# Side-chain changes in a nanobody against ribosomal protein bS16

A leucine at the end of a helix, followed directly by a loop glycine, marked the site examined on bS16, a protein of the bacterial small ribosomal subunit. It offered a hydrophobic side chain next to backbone groups available for hydrogen bonding. The binder was a nanobody (VHH).

Target sequence: MLTIRLSRIGKKKKPYYRVVVIERTRPRDGRVKEAVGTYDPLKKPAEIKLDAERIKHWIGLGAQPSDTVRSFLRQQKIA

Starting nanobody: QVQLVETGGGLVQPGGSLKLSCAASGSDSKIWYMGWYRQAPGKQRELVATMNNDGNPYSEDSVKGRFTISRDNAKNTVYLQMNSLKPEDTAVYYCNASTSYGSFERYWGQGTQVTVSS

In silico complex, binder last:
Amino acid sequence: MLTIRLSRIGKKKKPYYRVVVIERTRPRDGRVKEAVGTYDPLKKPAEIKLDAERIKHWIGLGAQPSDTVRSFLRQQKIA
Amino acid sequence: QVQLVETGGGLVQPGGSLKLSCAASGSDSKIWYMGWYRQAPGKQRELVATMNNDGNPYSEDSVKGRFTISRDNAKNTVYLQMNSLKPEDTAVYYCNASTSYGSFERYWGQGTQVTVSS
Repeated sequence: MLTIRLSRIGKKKKPYYRVVVIERTRPRDGRVKEAVGTYDPLKKPAEIKLDAERIKHWIGLGAQPSDTVRSFLRQQKIA
Repeated sequence: QVQLVETGGGLVQPGGSLKLSCAASGSDSKIWYMGWYRQAPGKQRELVATMNNDGNPYSEDSVKGRFTISRDNAKNTVYLQMNSLKPEDTAVYYCNASTSYGSFERYWGQGTQVTVSS
């Protein structure tokens, strides 16, 4: 299943995330196809950087965003 | 709603070829993407290839160079040309589609069996 979700790359107590396109062939593991953004919740205001062109590309190929990513996409009017 | 009908499955020897077809019908809605998934016995359904409405393809690494996805938007039909088939390609192949950009609801066909056996 092709999905777009957050992948945590920050340390304990310092959350920081990549937004990744991933194909999930196992329940808890998958291959990252592309990193398409970042999310830094510790900035004021929280920083959400998305590559709209790449995200639209993957959505057009059938990628399903997670609920959190769907919220980001609506906020930035990408989808 | 949208109905998807796959055809073209069958039994073939290793090294052989098959062409799958999937036609979408039953709605005036535009089909935005179409694609192919497969599920081997005892395995999870996995992506094989997809194509967006603009004709941009994506294929999994395991089938690149062997499988070619194509699409006829006027007929709402997607094709999968499968060459150099291997026993590992044995699976039920499912057509998949969505009716609008940004819609995350999926339509699935009933599947067509592909068996590659020596």

All structures and outcomes here were computed by a predictive model, and none was tested experimentally. Numbering runs sequentially along each chain and follows no antibody scheme.

At the start, the binder's Tyr33 (CDR1), Thr50 and Tyr58 (CDR2) surrounded that leucine, target Leu61. CDR3 lay across target Ile59, Gln64, Pro65 and Arg70, while framework Glu60 formed a salt bridge with target Lys33. Each variant was made from the current lead, the best design so far, and compared with it. Changed residues always belong to the binder.

## Asn53Ile/Gly102Tyr/Phe104Tyr

Asn53 in CDR2 had no stable contact. In CDR3, Gly102 grazed target Ile59, while Phe104 rested against target Ile59, Pro65 and Arg70 and made a backbone hydrogen bond to Gln64. Predicted binding was improved, and the variant became the current lead.

Tyr102 covered target Ile59, Pro65, Arg70, Leu73 and Ala79, and Tyr104 lay against Gln64 and Arg70. Ile53 stayed out of contact. Filling a largely hydrophobic patch with the new ring at 102 probably helped, although that change was not tested alone.

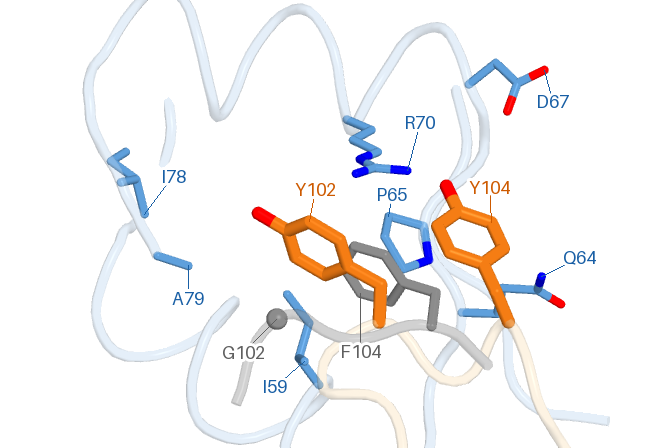
Gly102Tyr and Phe104Tyr near target Ile59, Gln64, Pro65 and Arg70, with old side chains gray, new ones orange and target residues blue. Dashes in these pictures mark polar contacts in a single prediction; the discussion ignores those that don't recur across predictions.

## Met51Leu/Arg106Trp

Met51 in CDR2 only brushed target Leu61. Arg106 in CDR3 lay against target Met1 and hydrogen-bonded to the Gly62 backbone. The pair was predicted to impair binding severely and was dropped.

No reliable pose emerged. A rigid indole may have been too bulky for position 106, but an effect of Leu51 on CDR2 could not be excluded.

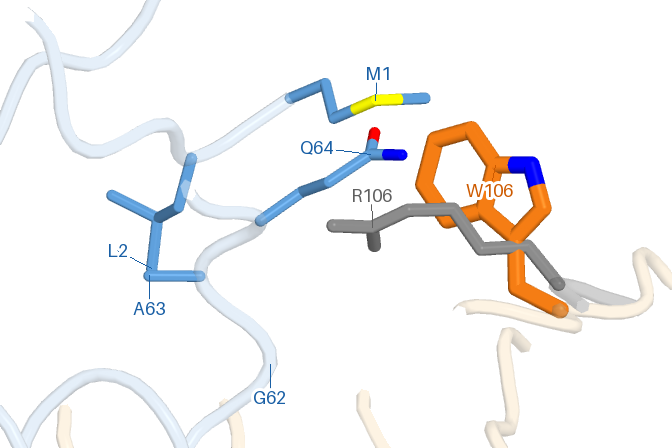
Arg106Trp overlaid on the earlier design's pose, beside target Met1, Gly62 and Gln64.

## Ser98Gly/Arg106Ser

Both changes lay in CDR3, where Ser98 had no lasting contact and Arg106 still met target Met1 and Gly62. This variant was superior by the score and took over as the current lead.

Gly98 made no contact, and Ser106 only skimmed target Met1 and Gln64. Framework Tyr37 gained a hydrogen bond to the target's Leu2 backbone, while binder Tyr102 lost its packing against target Ile59, Pro65 and Arg70. A smaller residue at 106, or a more flexible loop, may have let the framework settle closer.

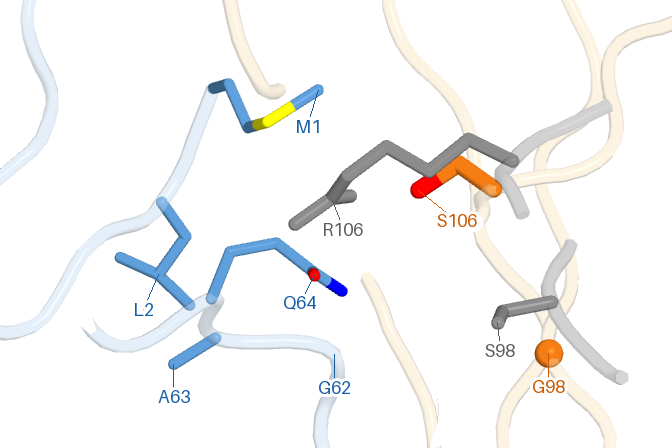
Ser98Gly and Arg106Ser with target Met1, Leu2, Gly62 and Gln64.

## Asn56Ser/Ser103Gly

Asn56 in CDR2 lightly touched target Leu61, and Ser103 in CDR3 had no steady partner. Predicted affinity fell, so neither change was kept.

Ser56 retained the light touch, and Gly103 found no partner. Binder Asn52 gained a hydrogen bond to the target's Gly60 backbone, while binder Tyr101 left target Ile59. This exchange did not clearly explain the decline.

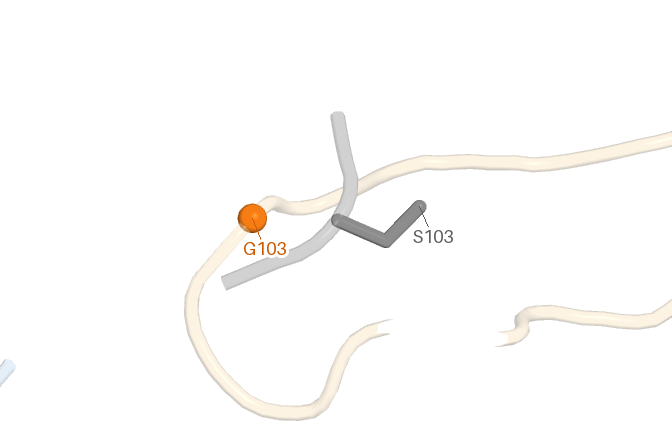
Ser103Gly, with no target residue near enough to draw.

## Tyr33Lys/Tyr101Leu

Tyr33 covered target Leu61 and Gly62 and hydrogen-bonded to Gln64, while Tyr101 in CDR3 leaned on target Lys56 and Ile59. Replacing both was predicted to be highly damaging, and the current lead stood.

The binder could not be placed with confidence. Two flat rings had been removed from the helix end, and lysine plausibly made a poor neighbor for the target leucine.

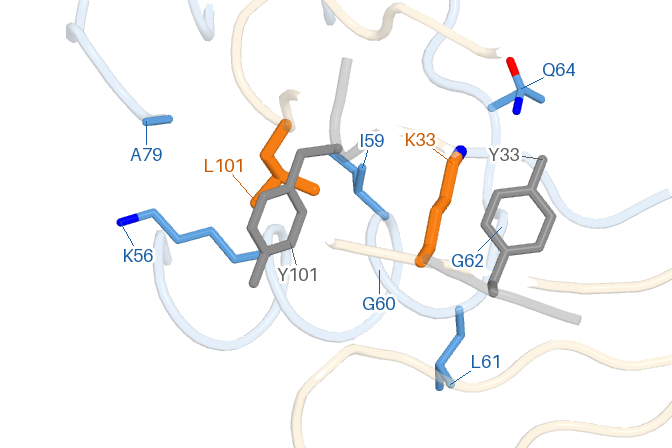
Tyr33Lys and Tyr101Leu beside target Lys56, Ile59, Leu61 and Gln64.

## Thr50Tyr/Tyr58Trp

Thr50 touched target Leu61 and hydrogen-bonded to its backbone. Binder Tyr58 sat against target Trp58 and Leu61 and hydrogen-bonded to target Lys33. Predicted binding was sharply reduced, and the variant was set aside.

There was no dependable pose to inspect. Enlarging two side chains that faced the same leucine probably crowded it, and tyrosine would have carried its hydroxyl far beyond the position of threonine's.

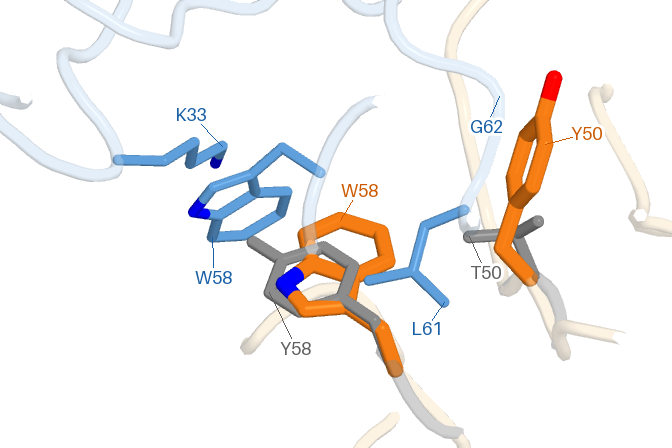
Thr50Tyr and Tyr58Trp laid onto the earlier pose, near target Lys33, Trp58 and Leu61.

## Trp32Arg/Asp54Tyr/Ser103Gly

Trp32 in CDR1 just reached target Gly60, whereas Asp54 in CDR2 and Ser103 had no stable contacts. Predicted binding was essentially unchanged, and the current lead was retained.

Arg32 also just reached target Gly60, and Tyr54 and Gly103 stayed clear. Binder Tyr101 again lost target Ile59, which suggested that this contact was dispensable. Positions 32 and 54 probably tolerated such different chemistry because they were peripheral.

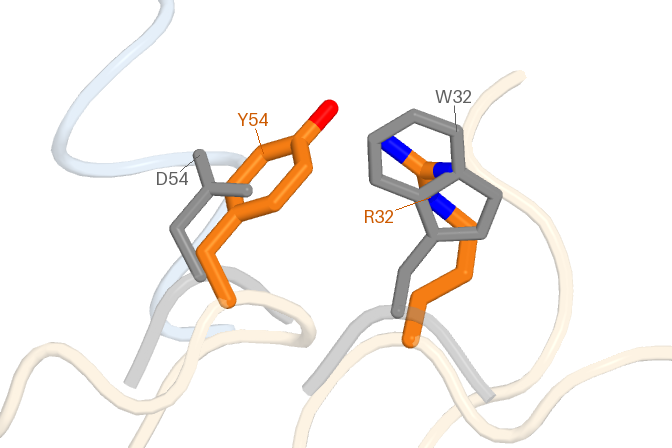
Trp32Arg and Asp54Tyr, with no target residue within drawing distance.

## Tyr33Ser/Tyr104Gln

Tyr33 engaged target Leu61, Gly62 and Gln64, and Tyr104 now rested on target Pro65 and Arg70. The variant was far inferior by the score and was not carried forward.

Ser33 kept only target Leu61, and Gln104 scarcely reached Arg70. The bond from binder Tyr37 to target Leu2 also disappeared. The smaller polar side chains apparently could not replace the broad surfaces of the rings.

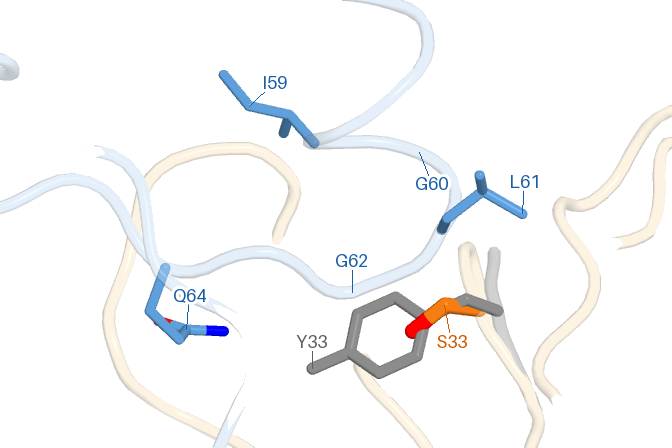
Tyr33Ser facing target Leu61, Gly62 and Gln64.

## Asn52Tyr/Ser103Asn/Tyr104His

Asn52 in CDR2 grazed target Gly60 and Leu61, Ser103 had no regular partner, and Tyr104 lay on target Pro65 and Arg70. Predicted affinity fell steeply, leaving the current lead in place.

The complex had no trustworthy pose. Tyrosine at 52 might have crowded the helix end, and histidine at 104 offered less hydrophobic surface, but the three effects could not be separated.

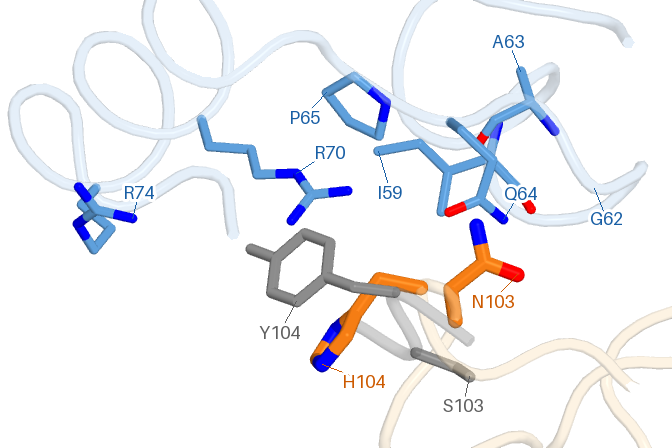
Ser103Asn and Tyr104His superimposed on the earlier pose, with target Gln64, Pro65 and Arg70.

## Asn52Ser/Tyr58Arg/Tyr101Phe

Asn52 bordered target Gly60 and Leu61. Binder Tyr58 contacted target Lys33, Trp58 and Leu61, and Tyr101 met target Lys56 and Ile59. Together the changes were predicted to impair binding greatly and were discarded.

Without a confident pose, the cause remained uncertain. Arg58 was a reasonable suspect, since it replaced an aromatic ring with a positive charge near target Lys33.

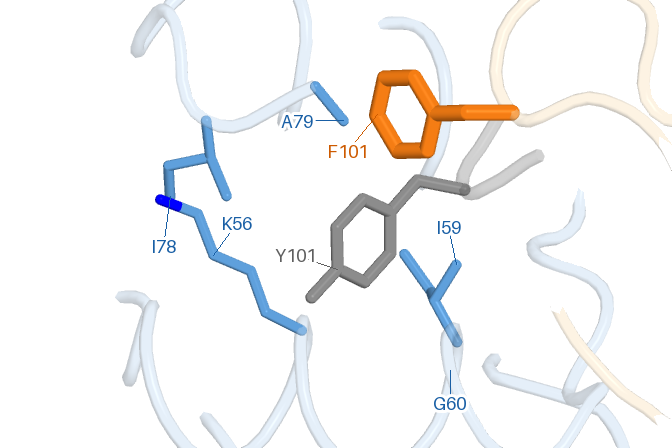
Tyr101Phe placed on the earlier pose, near target Lys56, Ile59 and Ala79.

## Tyr33Asn/Tyr104Trp

Tyr33 spanned target Leu61 and Gly62 and hydrogen-bonded to Gln64, while Tyr104 contacted target Pro65 and Arg70. By the score this pair was much inferior, and it was not adopted.

Asn33 kept the packing partners but lost the hydrogen bond. Trp104 retained target Pro65 and Arg70, adding Ala79 and a backbone hydrogen bond to Gln64. Those additions did not rescue the variant, which pointed to the loss of Tyr33 without clearing tryptophan.

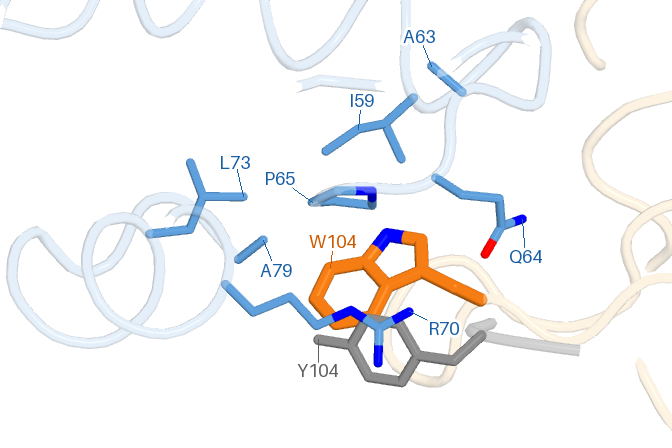
Tyr104Trp among target Gln64, Pro65, Arg70 and Ala79.

## Thr50His/Tyr102His

Thr50 held target Leu61 through packing and a bond to its backbone, and Tyr102 rested against target Ala79. The two histidines were predicted to be very damaging, so the current lead stayed.

No convincing placement was found. As with tyrosine earlier, a ring at 50 may not have fitted the space occupied by threonine, though His102 could also have contributed.

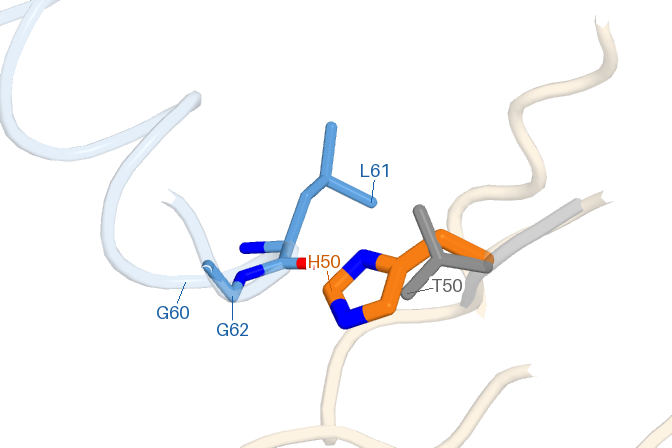
Thr50His overlaid on the earlier pose, beside target Gly60, Leu61 and Gly62.

## Ser100Gly/Ser103Gly

Neither of these CDR3 serines contacted the target steadily. With both changed to glycine, predicted affinity rose, and the variant became the current lead.

Gly103 formed a backbone hydrogen bond to target Gln64, Gly100 remained out of contact, and binder Tyr101 left target Ile59. Ser103Gly had brought neither this bond nor a gain in its earlier combinations. Glycine permits backbone angles that serine disfavors, so the two together may have let the loop bend toward the target.

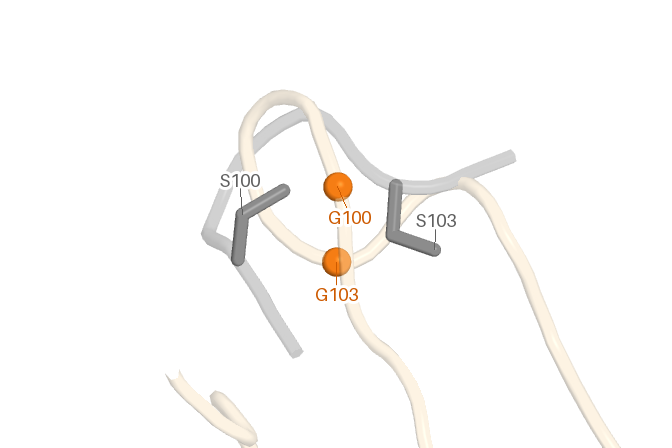
Ser100Gly and Ser103Gly, with no target residue close enough to show.

## Tyr58Thr/Ser106Lys

In the current lead, binder Tyr58 lay against target Trp58 and Leu61, and Ser106 brushed target Met1 and Gln64. Predicted binding was greatly reduced, and both changes were dropped.

Thr58 kept the same partners, while Lys106 met target Gln64 and bonded to the Gly62 backbone. Binder Tyr33 and Asn52 gained some packing, but the hydrogen bonds from binder Tyr33, Tyr37 and Gly103 vanished. A long side chain at 106 may have shifted the binder, or threonine may have covered too little surface.

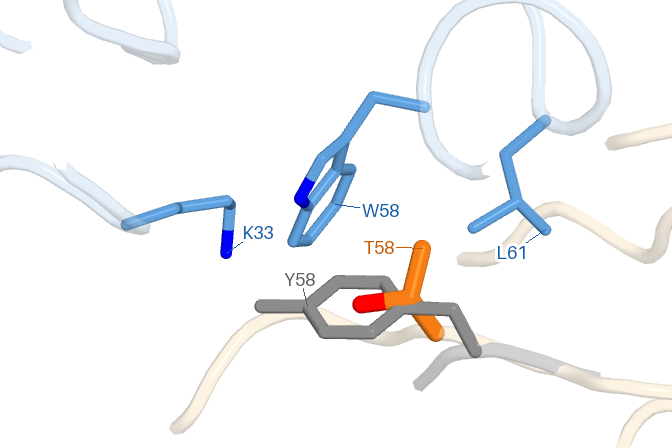
Tyr58Thr next to target Lys33, Trp58 and Leu61.

## Tyr33Asp/Tyr101His

Tyr33 still engaged target Leu61, Gly62 and Gln64, whereas Tyr101 now lay on target Ala79. This combination was predicted to impair binding heavily and was not kept.

The pose was too uncertain to interpret. Burying a carboxylate against leucine would be costly, a reading consistent with the other variants that put a polar, nonaromatic residue at 33.

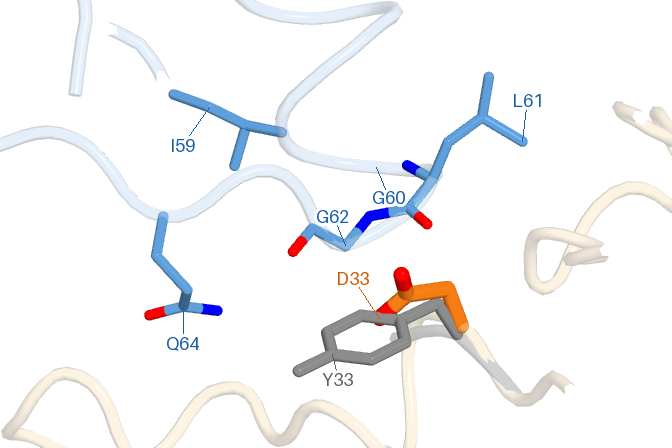
Tyr33Asp set onto the earlier pose, near target Leu61, Gly62 and Gln64.

## Asn56Asp/Tyr102Leu/Gly103Asn

Asn56 skimmed target Leu61, Tyr102 contacted target Ile59 and Ala79, and Gly103 made its backbone bond to target Gln64. The variant was inferior by the score, and the current lead remained.

Asp56 and Leu102 kept their predecessors' partners, but Asn103 and binder Tyr33 no longer bonded to target Gln64. Binder Tyr104 lost target Pro65, and Tyr101 moved from target Ala79 to Ile59. Removing the glycine plausibly reshaped CDR3, although the other changes may have shared the cost.

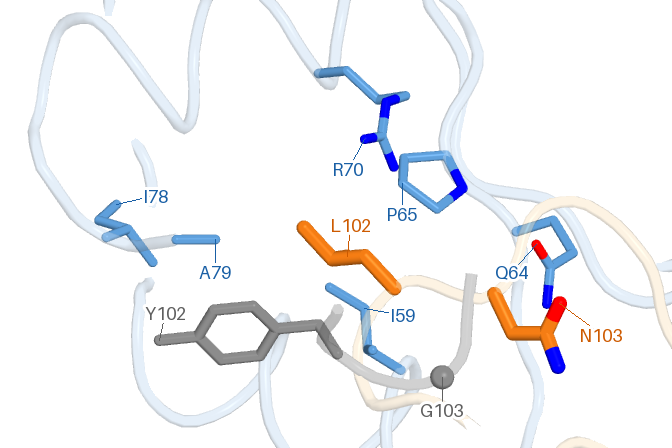
Tyr102Leu and Gly103Asn with target Ile59, Gln64, Pro65 and Ala79.

## The resulting design and what the predictions favored

The best design carried Asn53Ile/Ser98Gly/Ser100Gly/Gly102Tyr/Ser103Gly/Phe104Tyr/Arg106Ser. It was far superior to the start by the score, and its interface was predicted with moderate confidence.

Final sequence: QVQLVETGGGLVQPGGSLKLSCAASGSDSKIWYMGWYRQAPGKQRELVATMNIDGNPYSEDSVKGRFTISRDNAKNTVYLQMNSLKPEDTAVYYCNAGTGYYGYESYWGQGTQVTVSS

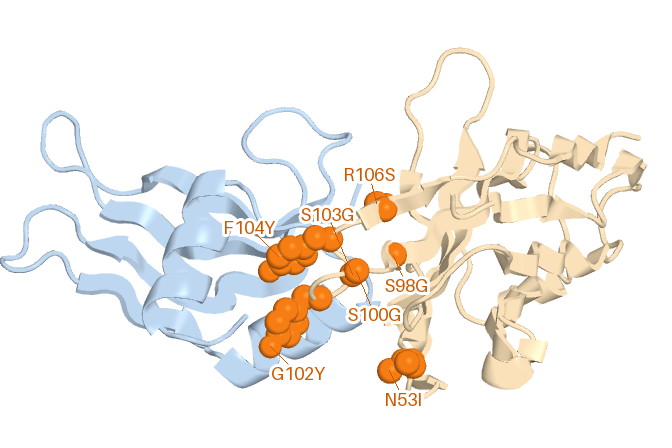
The whole final complex, with the target pale blue, the binder pale orange and side chains that differ from the start as orange spheres.

Because every variant combined changes, preferences at single positions remained inferences. Around target Leu61, the predictions favored tyrosines at binder positions 33 and 58, with a compact threonine at 50 bonding to the target backbone. In CDR3 they favored tyrosines at 101, 102 and 104 over target Ile59, Pro65, Arg70 and Ala79, glycines at 98, 100 and 103, and a small residue at 106. Hydrogen bonds from binder Tyr33 and Gly103 to target Gln64, and from framework Tyr37 to the target's Leu2 backbone, supported this packing.

Binder positions 32 and 54 appeared free to vary. The predictions argued against short polar or charged residues at 33, rings at 50, replacing the tyrosines at 58 or 104, and bulky or long side chains at 106.